The starting design was a 125-residue nanobody set against mitochondrial-like 39S ribosomal protein L53 from Myida. Its CDR3 loop lay along a target helix, while CDR1 and CDR2 met neighbouring strand and loop residues. All structures and binding effects described here were computed, not measured. Numbering is sequential along each chain, rather than by antibody convention.

Target: MVFKPKHLSDIAKLSMVLKDFHLKPVKTLTFSFDPFESNTKSIRDCLQILTSKRVKREGAPRYKIDVRSDRSHPHIDVDFNDGHKIIFKTEHLKPYDVVSRLDVFCKAKDTSLGEADIALTKMAGKQKRKK

Starting nanobody: QVQLVESGGGSVQAGGSLRLSCAASGSDSDIILYGWFRQAPGKEREGVAALNADDGKTYYADSVKGRFTVSLDNAKNTVYLQMNSLKPEDTALYYCAAFDMNLIPNGHSSLFGYWGQGTQVTVSA

A model of the two together, with the target as the first chain:
């Protein structure tokens, strides 16, 4: 029997990224949007994913919501514990684009904690879940 | 879960006023954004007003600016929509909505995950 690789949907790709996803290096996530504009589907989906109980259990950053009325484009500002910042302009990004890219940054910032991270990750998995 | 209970709808003549109320309740609630929406027969639902519960900032659709005021009583977890100078085109089913930080994702829905039952506002000429 020939093994055929599967084509993955954006939802399936997102699910795979979320399996070991964490926000531990992130200090603050700020979600900026105009609630009456039609271009807010992606930032809404990102907000729901990034504030989910599963993600919060691994260590939650500070969440800020910047509600605007100036027809500004939606964006997510990520402020890392090390002082670095990135911005996702979500109008033309799918949730997978945002989460997968954020995962890359978060994992890159954990490389200095390699073997110590294994121990800390085990301890973090036993930490009391946040609300 | 967040529960929203609306009241204050009714019939009024053009130029009149109504005040809608929306009482929010629920365990584990962390509502950060309240919204008012309306839907007239045969039309898509549209946003009317929003209030950020953290900083009190308010936002209005152009069609209601200067006539409608949204406010929040934090002690009662109740959001209000004061509607003045009502016009027949304001006739619609009005919904209270909330965005809660503990909302479970449901994909392609609006930003707001919790909705009231709606209260009818009818403005006669």
């Amino acid at each position: 029997m020939v093994f055929k690789p599967k084509h993955l949907s954006d939802i399936a790709k997102l699910s795979m990224v979320l399996k070991d996803f964490h926000l531990k290096p992130v200090k603050t996530l700020t979600f900026s949007f105009d609630p009456f504009e039609s271009n807010t589907k992606s930032i809404r989906d990102c907000l729901q994913i990034l504030t989910s109980k599963r993600v919060k259990r691994e260590g939650a950053p500070r969440y800020k919501i910047d509600v605007r009325s100036d027809r500004s484009h939606p964006h997510i500002d990520v402020d890392f514990n090390d002082g670095h910042k990135i911005i996702f302009k979500t109008e033309h990004l799918k949730p997978y684009d945002v989460v997968s890219r954020l995962d890359v940054f978060c994992k890159a910032k954990d490389t200095s904690l390699g073997e110590a991270d294994i121990a800390l990750t085990k301890m973090a998995g036993k930490q009391k879940r946040k609300k | 879960q967040v529960q929203l209970v609306e009241s204050g709808g009714g019939s009024v003549q053009a130029g009149g006023s109504l005040r809608l109320s929306c009482a929010a309740s629920g365990s584990d609630s962390d509502i950060i954004l309240y919204g008012w929406f309306r839907q007239a027969p045969g039309k898509e639902r549209e946003g009317v007003a929003a209030l950020n519960a953290d900083d009190g900032k308010t936002y209005y659709a152009d069609s209601v600016k200067g006539r409608f005021t949204v406010s929040l009583d934090n002690a009662k977890n109740t959001v209000y929509l004061q509607m003045n100078s009502l016009k027949p085109e304001d006739t619609a089913l009005y919904y209270c909505a909330a965005f809660d930080m503990n909302l479970i994702p449901n994909g392609h829905s609006s930003l707001f995950g919790y909705w009231g039952q709606g209260t009818q506002v009818t403005v006669s000429a």

The first mutant had isoleucine in place of Phe99 and leucine in place of Met101. In the target, the phenylalanine had rested on Leu47, and the methionine on Thr51, Tyr63 and Ile65. The pair left the predicted hold looser than the starting design's. No reliable pose emerged, and this mutant alone could not show which mutation was responsible.

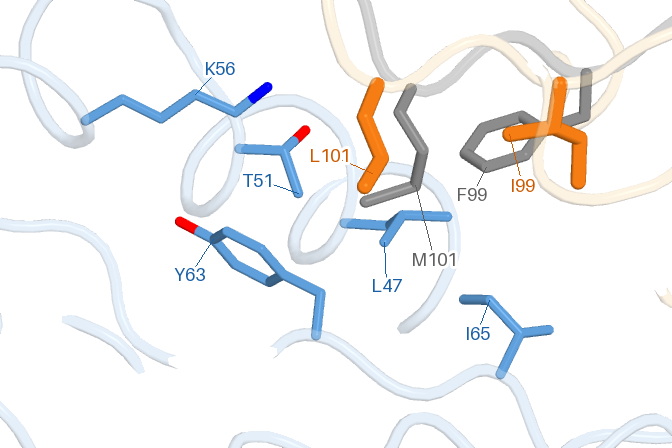
Isoleucine 99 and leucine 101 near target Leu47, Thr51 and Tyr63, with old side chains gray, new ones orange and target residues blue. In every panel, a dashed line is a polar contact in that particular model; the description keeps to bonds found in a majority of the models.

Tyrosine was tried in place of Asn102, which hydrogen-bonded to target Lys56. In the model, the binder appeared far worse at binding. Its placement became uncertain; perhaps that pose could not accommodate a rigid ring there.

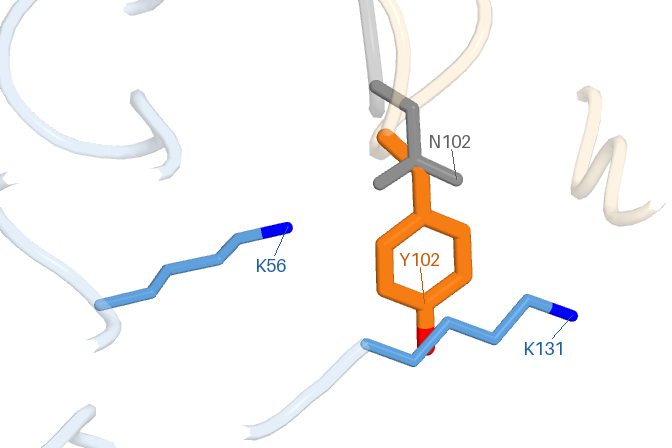
Tyrosine in place of Asn102, with target Lys56 and Lys131.

Glutamate in place of Pro105 altered a residue lying against target Gln48. The mutation was predicted to hinder binding greatly. The complex was poorly defined, possibly because proline's ring had restrained the CDR3 backbone.

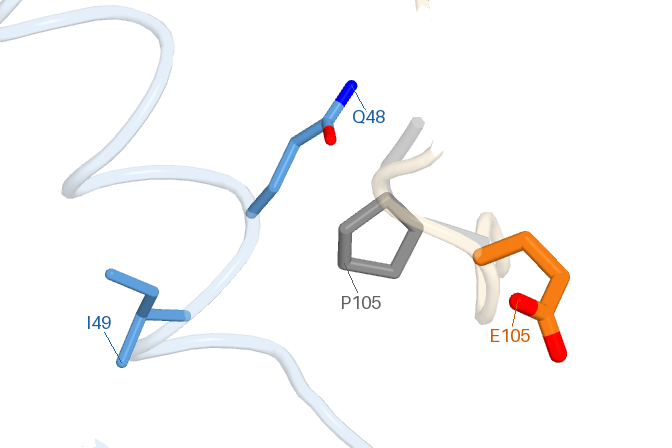
Glutamate in place of Pro105, with target Gln48 and Ile49.

Next came tryptophan in place of Tyr59 and aspartate in place of Asn106. The tyrosine lay over target Val67, Arg68 and Ser69, hydrogen-bonding to the Val67 backbone, while the asparagine grazed target Gln48. With both adopted, the binder was expected to bind much more loosely. No dependable pose showed whether the larger ring or the new charge was at fault.

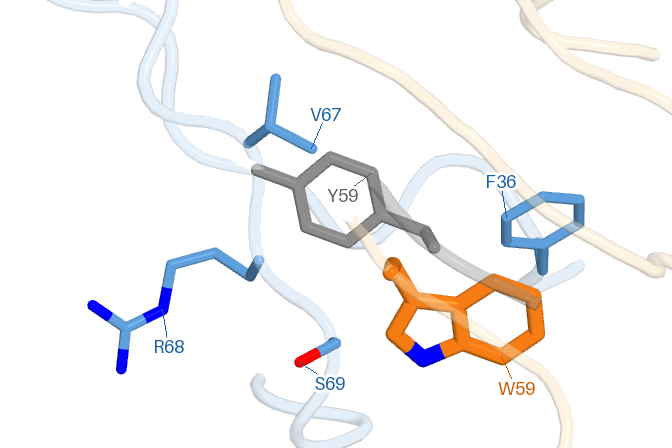
Tryptophan in place of Tyr59, with target Phe36, Val67, Arg68 and Ser69.

Another mutant carried leucine in place of Ala50, tyrosine in place of Phe99 and glutamate in place of Met101. The originals touched, respectively, target Phe36, Leu47 and the patch around Tyr63. At a computed first look, the set seemed to hurt binding badly. The binder found no settled position, and crowding or polar groups on nonpolar surfaces were both plausible causes.

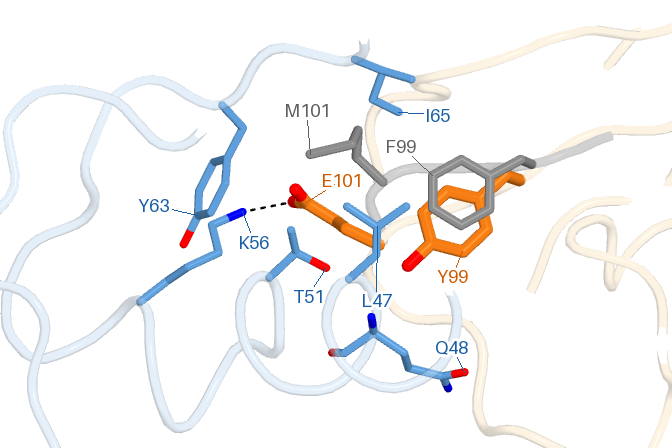
Tyrosine 99 and glutamate 101, with target Leu47, Thr51, Tyr63 and Ile65.

Leucine in place of Pro105, arginine in place of Ser110 and histidine in place of Leu111 followed. The proline met target Gln48, the serine's backbone bonded to target Arg44, and the leucine nestled against target Phe33 and Arg44. The modelled grip became far looser, and the pose uncertain. A positive charge near Arg44 may have contributed, as may the loss of a nonpolar contact. The starting design remained the incumbent.

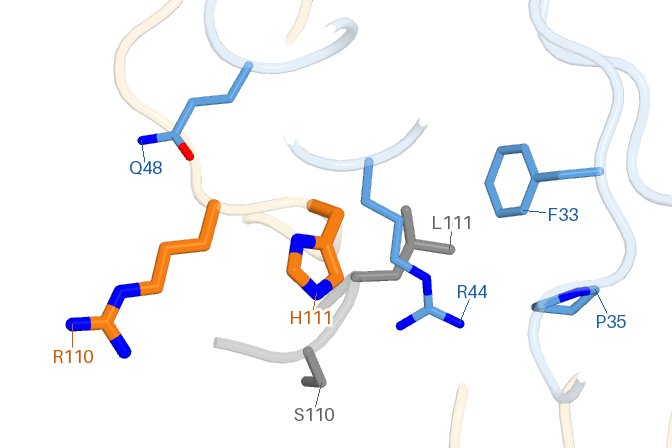
Arginine 110 and histidine 111, with target Phe33, Pro35 and Arg44.

Leucine in place of Met101, the residue touching target Thr51, Tyr63 and Ile65, was then tested alone. In the model it left the binder better at binding, and this mutant became the incumbent. The leucine settled on target Leu47, binder Phe99 gained contact with target Arg44, and the backbone of binder Asp100 bonded to target Gln48. The shorter, branched side chain apparently let CDR3 reseat along the helix. This also implicated isoleucine 99 in the first mutant's loss.

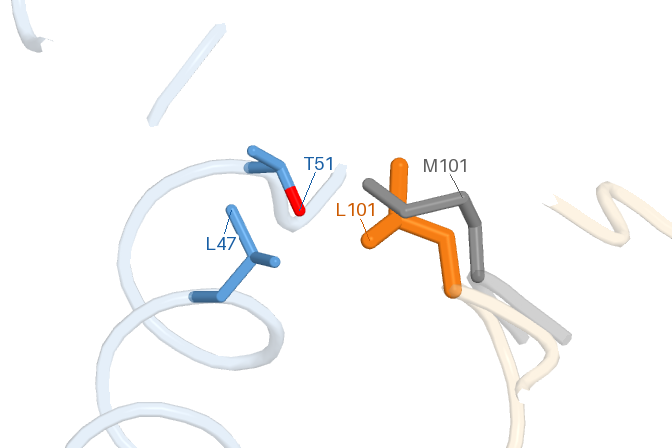
Leucine in place of Met101, with target Leu47 and Thr51.

The next mutant put valine in place of Tyr59, glutamine in place of Pro105 and isoleucine in place of Phe112. The aromatic residues had covered target Val67 and Pro35, respectively, while the proline skimmed the helix around target Gln48. The combination was predicted to hinder binding severely. No trustworthy pose resulted, perhaps through lost aromatic surface, a slacker loop, or both.

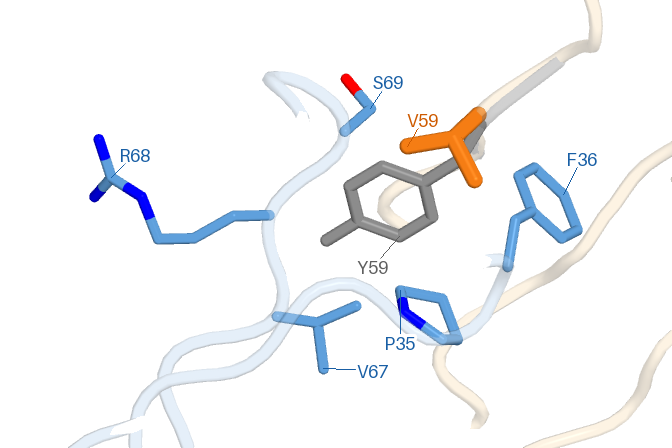
Valine in place of Tyr59, with target Phe36, Val67 and Ser69.

Alanine in place of Leu103 came with proline in place of Ser109 and isoleucine in place of Leu111. Leu103 bonded through its backbone to target Gln48, Ser109 brushed target Ser38, Thr40 and Lys41, and Leu111 lay among target Phe33, Pro35, Thr40 and Arg44. With these changes the binder was expected to bind more tightly, and all were carried forward. The alanine only grazed Gln48 and the proline's contacts stayed light, but the isoleucine occupied the same site and added a backbone hydrogen bond to Thr40. Proline and a beta-branched residue may together have stiffened the loop in a useful shape.

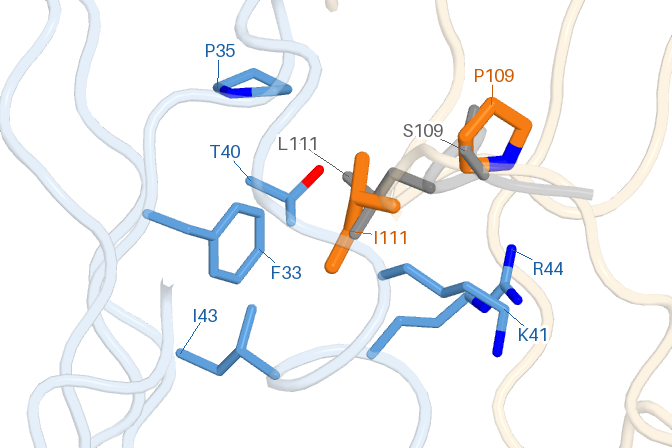
Proline 109 and isoleucine 111, with target Phe33, Pro35, Thr40 and Arg44.

Arginine was then put in place of Asn102, which by now had no steady target contact, and aspartate in place of Gly107, which lightly touched target Lys41 and Arg44. On a first computed reading, the pair seemed to help binding, and it joined the incumbent. The new residues only brushed target Lys53 and Lys41, respectively, while binder Pro109 gained a backbone-to-backbone bond with Lys41. An acid might suit this basic patch, but such faint side-chain contacts explained little.

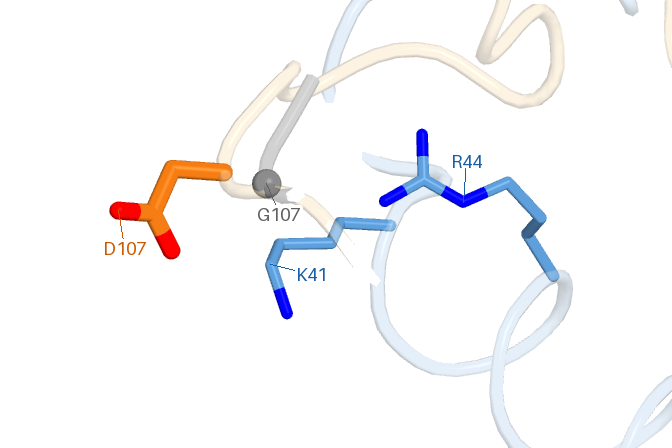
Aspartate in place of Gly107, with target Lys41 and Arg44.

The following mutant had aspartate in place of His108, tyrosine in place of Phe112 and asparagine in place of Gly113. The histidine's backbone bonded to target Arg44, the phenylalanine rested on target Pro35, and the glycine just reached Arg44. The predicted hold was tighter, making this the incumbent. Asp108 kept the backbone bond, Tyr112 stayed on Pro35 and added its own backbone bond to Arg44, and Asn113 pressed against that arginine. Elsewhere, binder Ala50 reached Pro35, and the backbones of binder Leu101 and Ala103 bonded to target Gln48. The gain probably reflected fuller enclosure of Arg44, with negative charge nearby, though no mutation was isolated.

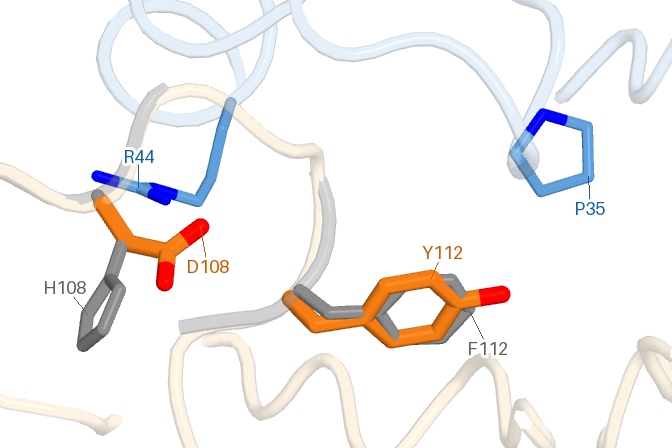
Aspartate 108 and tyrosine 112, with target Pro35 and Arg44.

Asparagine in place of the binder's Leu33 was paired with threonine in place of Pro109. The leucine sat on target Phe33 and Val67; the proline leaned on target Ser38 and made backbone bonds with Thr40 and Lys41. In the model, the mutant appeared much worse at binding and could not be placed reliably. An amide would poorly suit that hydrophobic patch, and threonine may have relaxed the loop.

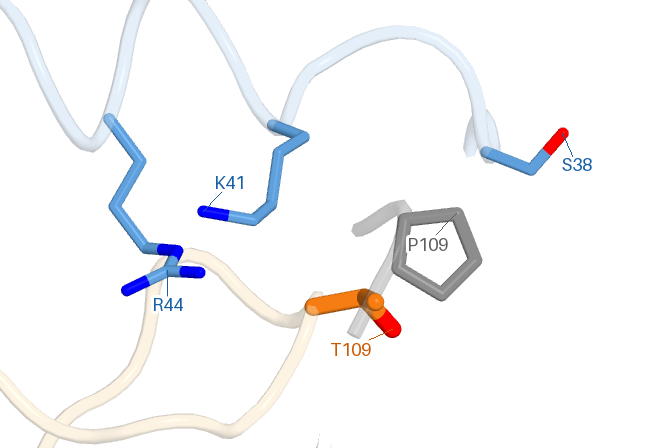
Threonine in place of Pro109, with target Ser38, Lys41 and Arg44.

Valine in place of Ile32 and leucine in place of Asn52 changed a residue with no steady contact and one that skimmed target Val67. The pair was predicted to be roughly binding-neutral, so the incumbent stood. The valine grazed target Ile65, the leucine settled on Val67 and binder Leu101 gained contact with target Gln48, but binder Tyr59 lost contact with target Phe36. The gains and the loss may have cancelled.

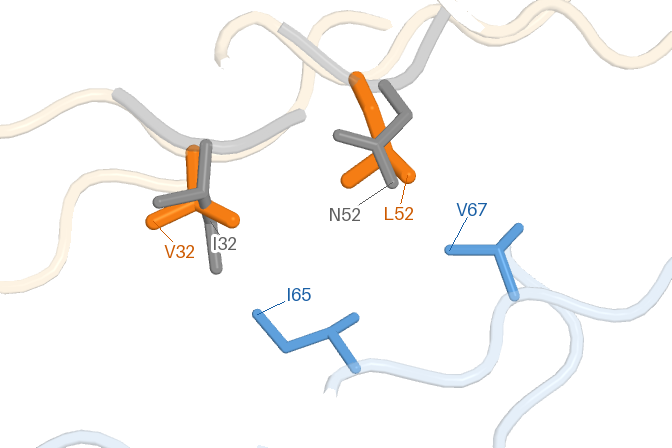
Valine 32 and leucine 52, with target Ile65 and Val67.

Phenylalanine in place of Tyr59 was combined with alanine in place of Arg102 and asparagine in place of Asp107. The tyrosine covered target Phe36, Val67 and Ser69, the arginine sat near the like charge of target Lys53, and the aspartate brushed target Lys41 and Arg44. So altered, the binder was expected to bind about as before, and the mutations were not kept. Phenylalanine preserved the ring's contacts, while alanine grazed target Gln48 and asparagine grazed Lys41. The hydroxyl and both charges seemed dispensable, unless their effects offset one another.

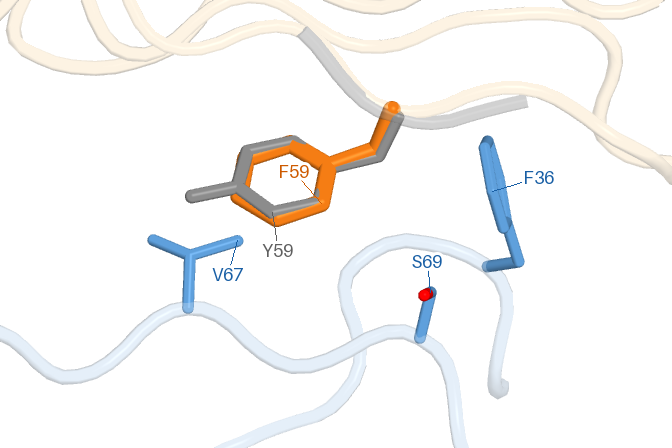
Phenylalanine in place of Tyr59, with target Phe36, Val67 and Ser69.

Leucine in place of Asp107, lysine in place of Pro109 and threonine in place of Ser110 came next. The aspartate lay lightly by target Lys41 and Arg44, the proline's backbone bonded to target Thr40 and Lys41, and the serine's to Arg44. At a computed glance, the set seemed to hurt binding greatly, leaving no credible pose. Trading an acid and a proline for a nonpolar residue and a base may have spoiled both charge and shape.

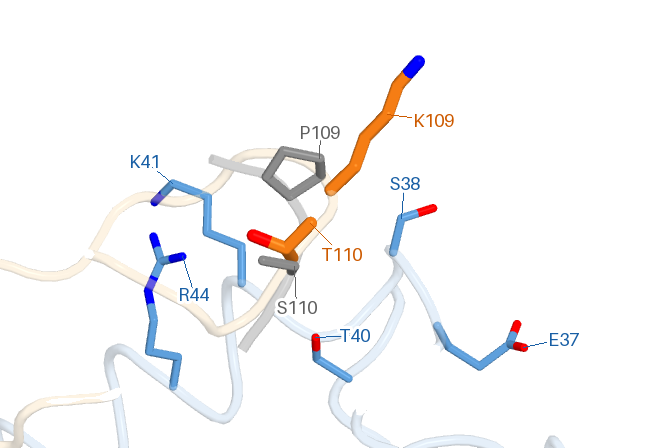
Lysine 109 and threonine 110, with target Ser38, Thr40, Lys41 and Arg44.

A further mutant had leucine in place of Asn106, glutamine in place of Ile111 and serine in place of Tyr112. Asn106 bonded to target Arg44 through both side chain and backbone, Ile111 filled the site beside target Phe33, and Tyr112 covered target Pro35. The predicted hold was far looser, with no dependable pose. The mutations probably removed a polar partner of Arg44 and nonpolar cover from the adjoining surface.

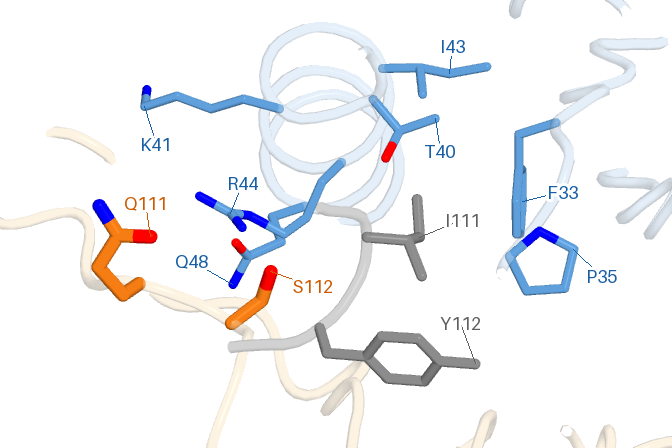
Glutamine 111 and serine 112, with target Phe33, Pro35 and Arg44.

The best design overall was therefore the standing incumbent, carrying Leu101, Arg102, Ala103, Asp107, Asp108, Pro109, Ile111, Tyr112 and Asn113. It was predicted to bind far better than the start, with a confidently modelled interface.

Final nanobody: QVQLVESGGGSVQAGGSLRLSCAASGSDSDIILYGWFRQAPGKEREGVAALNADDGKTYYADSVKGRFTVSLDNAKNTVYLQMNSLKPEDTALYYCAAFDLRAIPNDDPSIYNYWGQGTQVTVSA

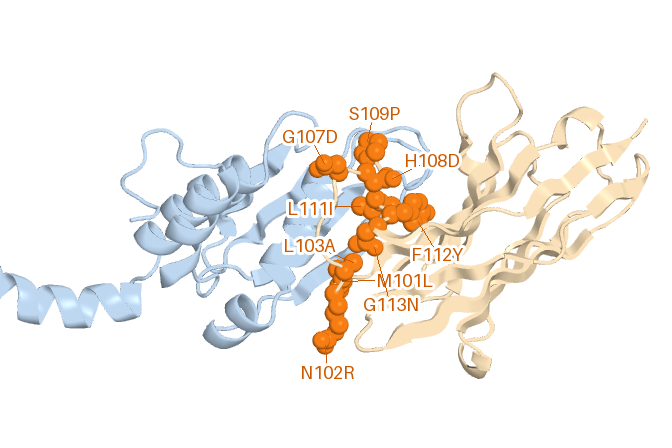
The whole final complex, with the target pale blue, the binder pale orange and side chains that differ from the start as orange spheres.

The predictions favored a CDR3 wrapped around target Arg44, offering backbone hydrogen bonds from binder positions 106, 108, 110 and 112 and an asparagine side chain at 106. They favored proline at binder positions 105 and 109, and Phe99 and Leu101 against target Leu47. The target's nonpolar surface at Phe33, Pro35, Phe36 and Val67 was best met by binder Leu33 and Ile111, a small residue at 50, and six-membered aromatic rings at 59 and 112. Binder positions 32, 52, 102 and 107 looked more tolerant, although tyrosine at 102 fared badly in the starting pose. The changes to avoid, inferred mostly from combined mutations, were polar residues on the hydrophobic patches, replacement of the prolines, loss of the aromatic rings, and added positive charge beside target Lys41 and Arg44.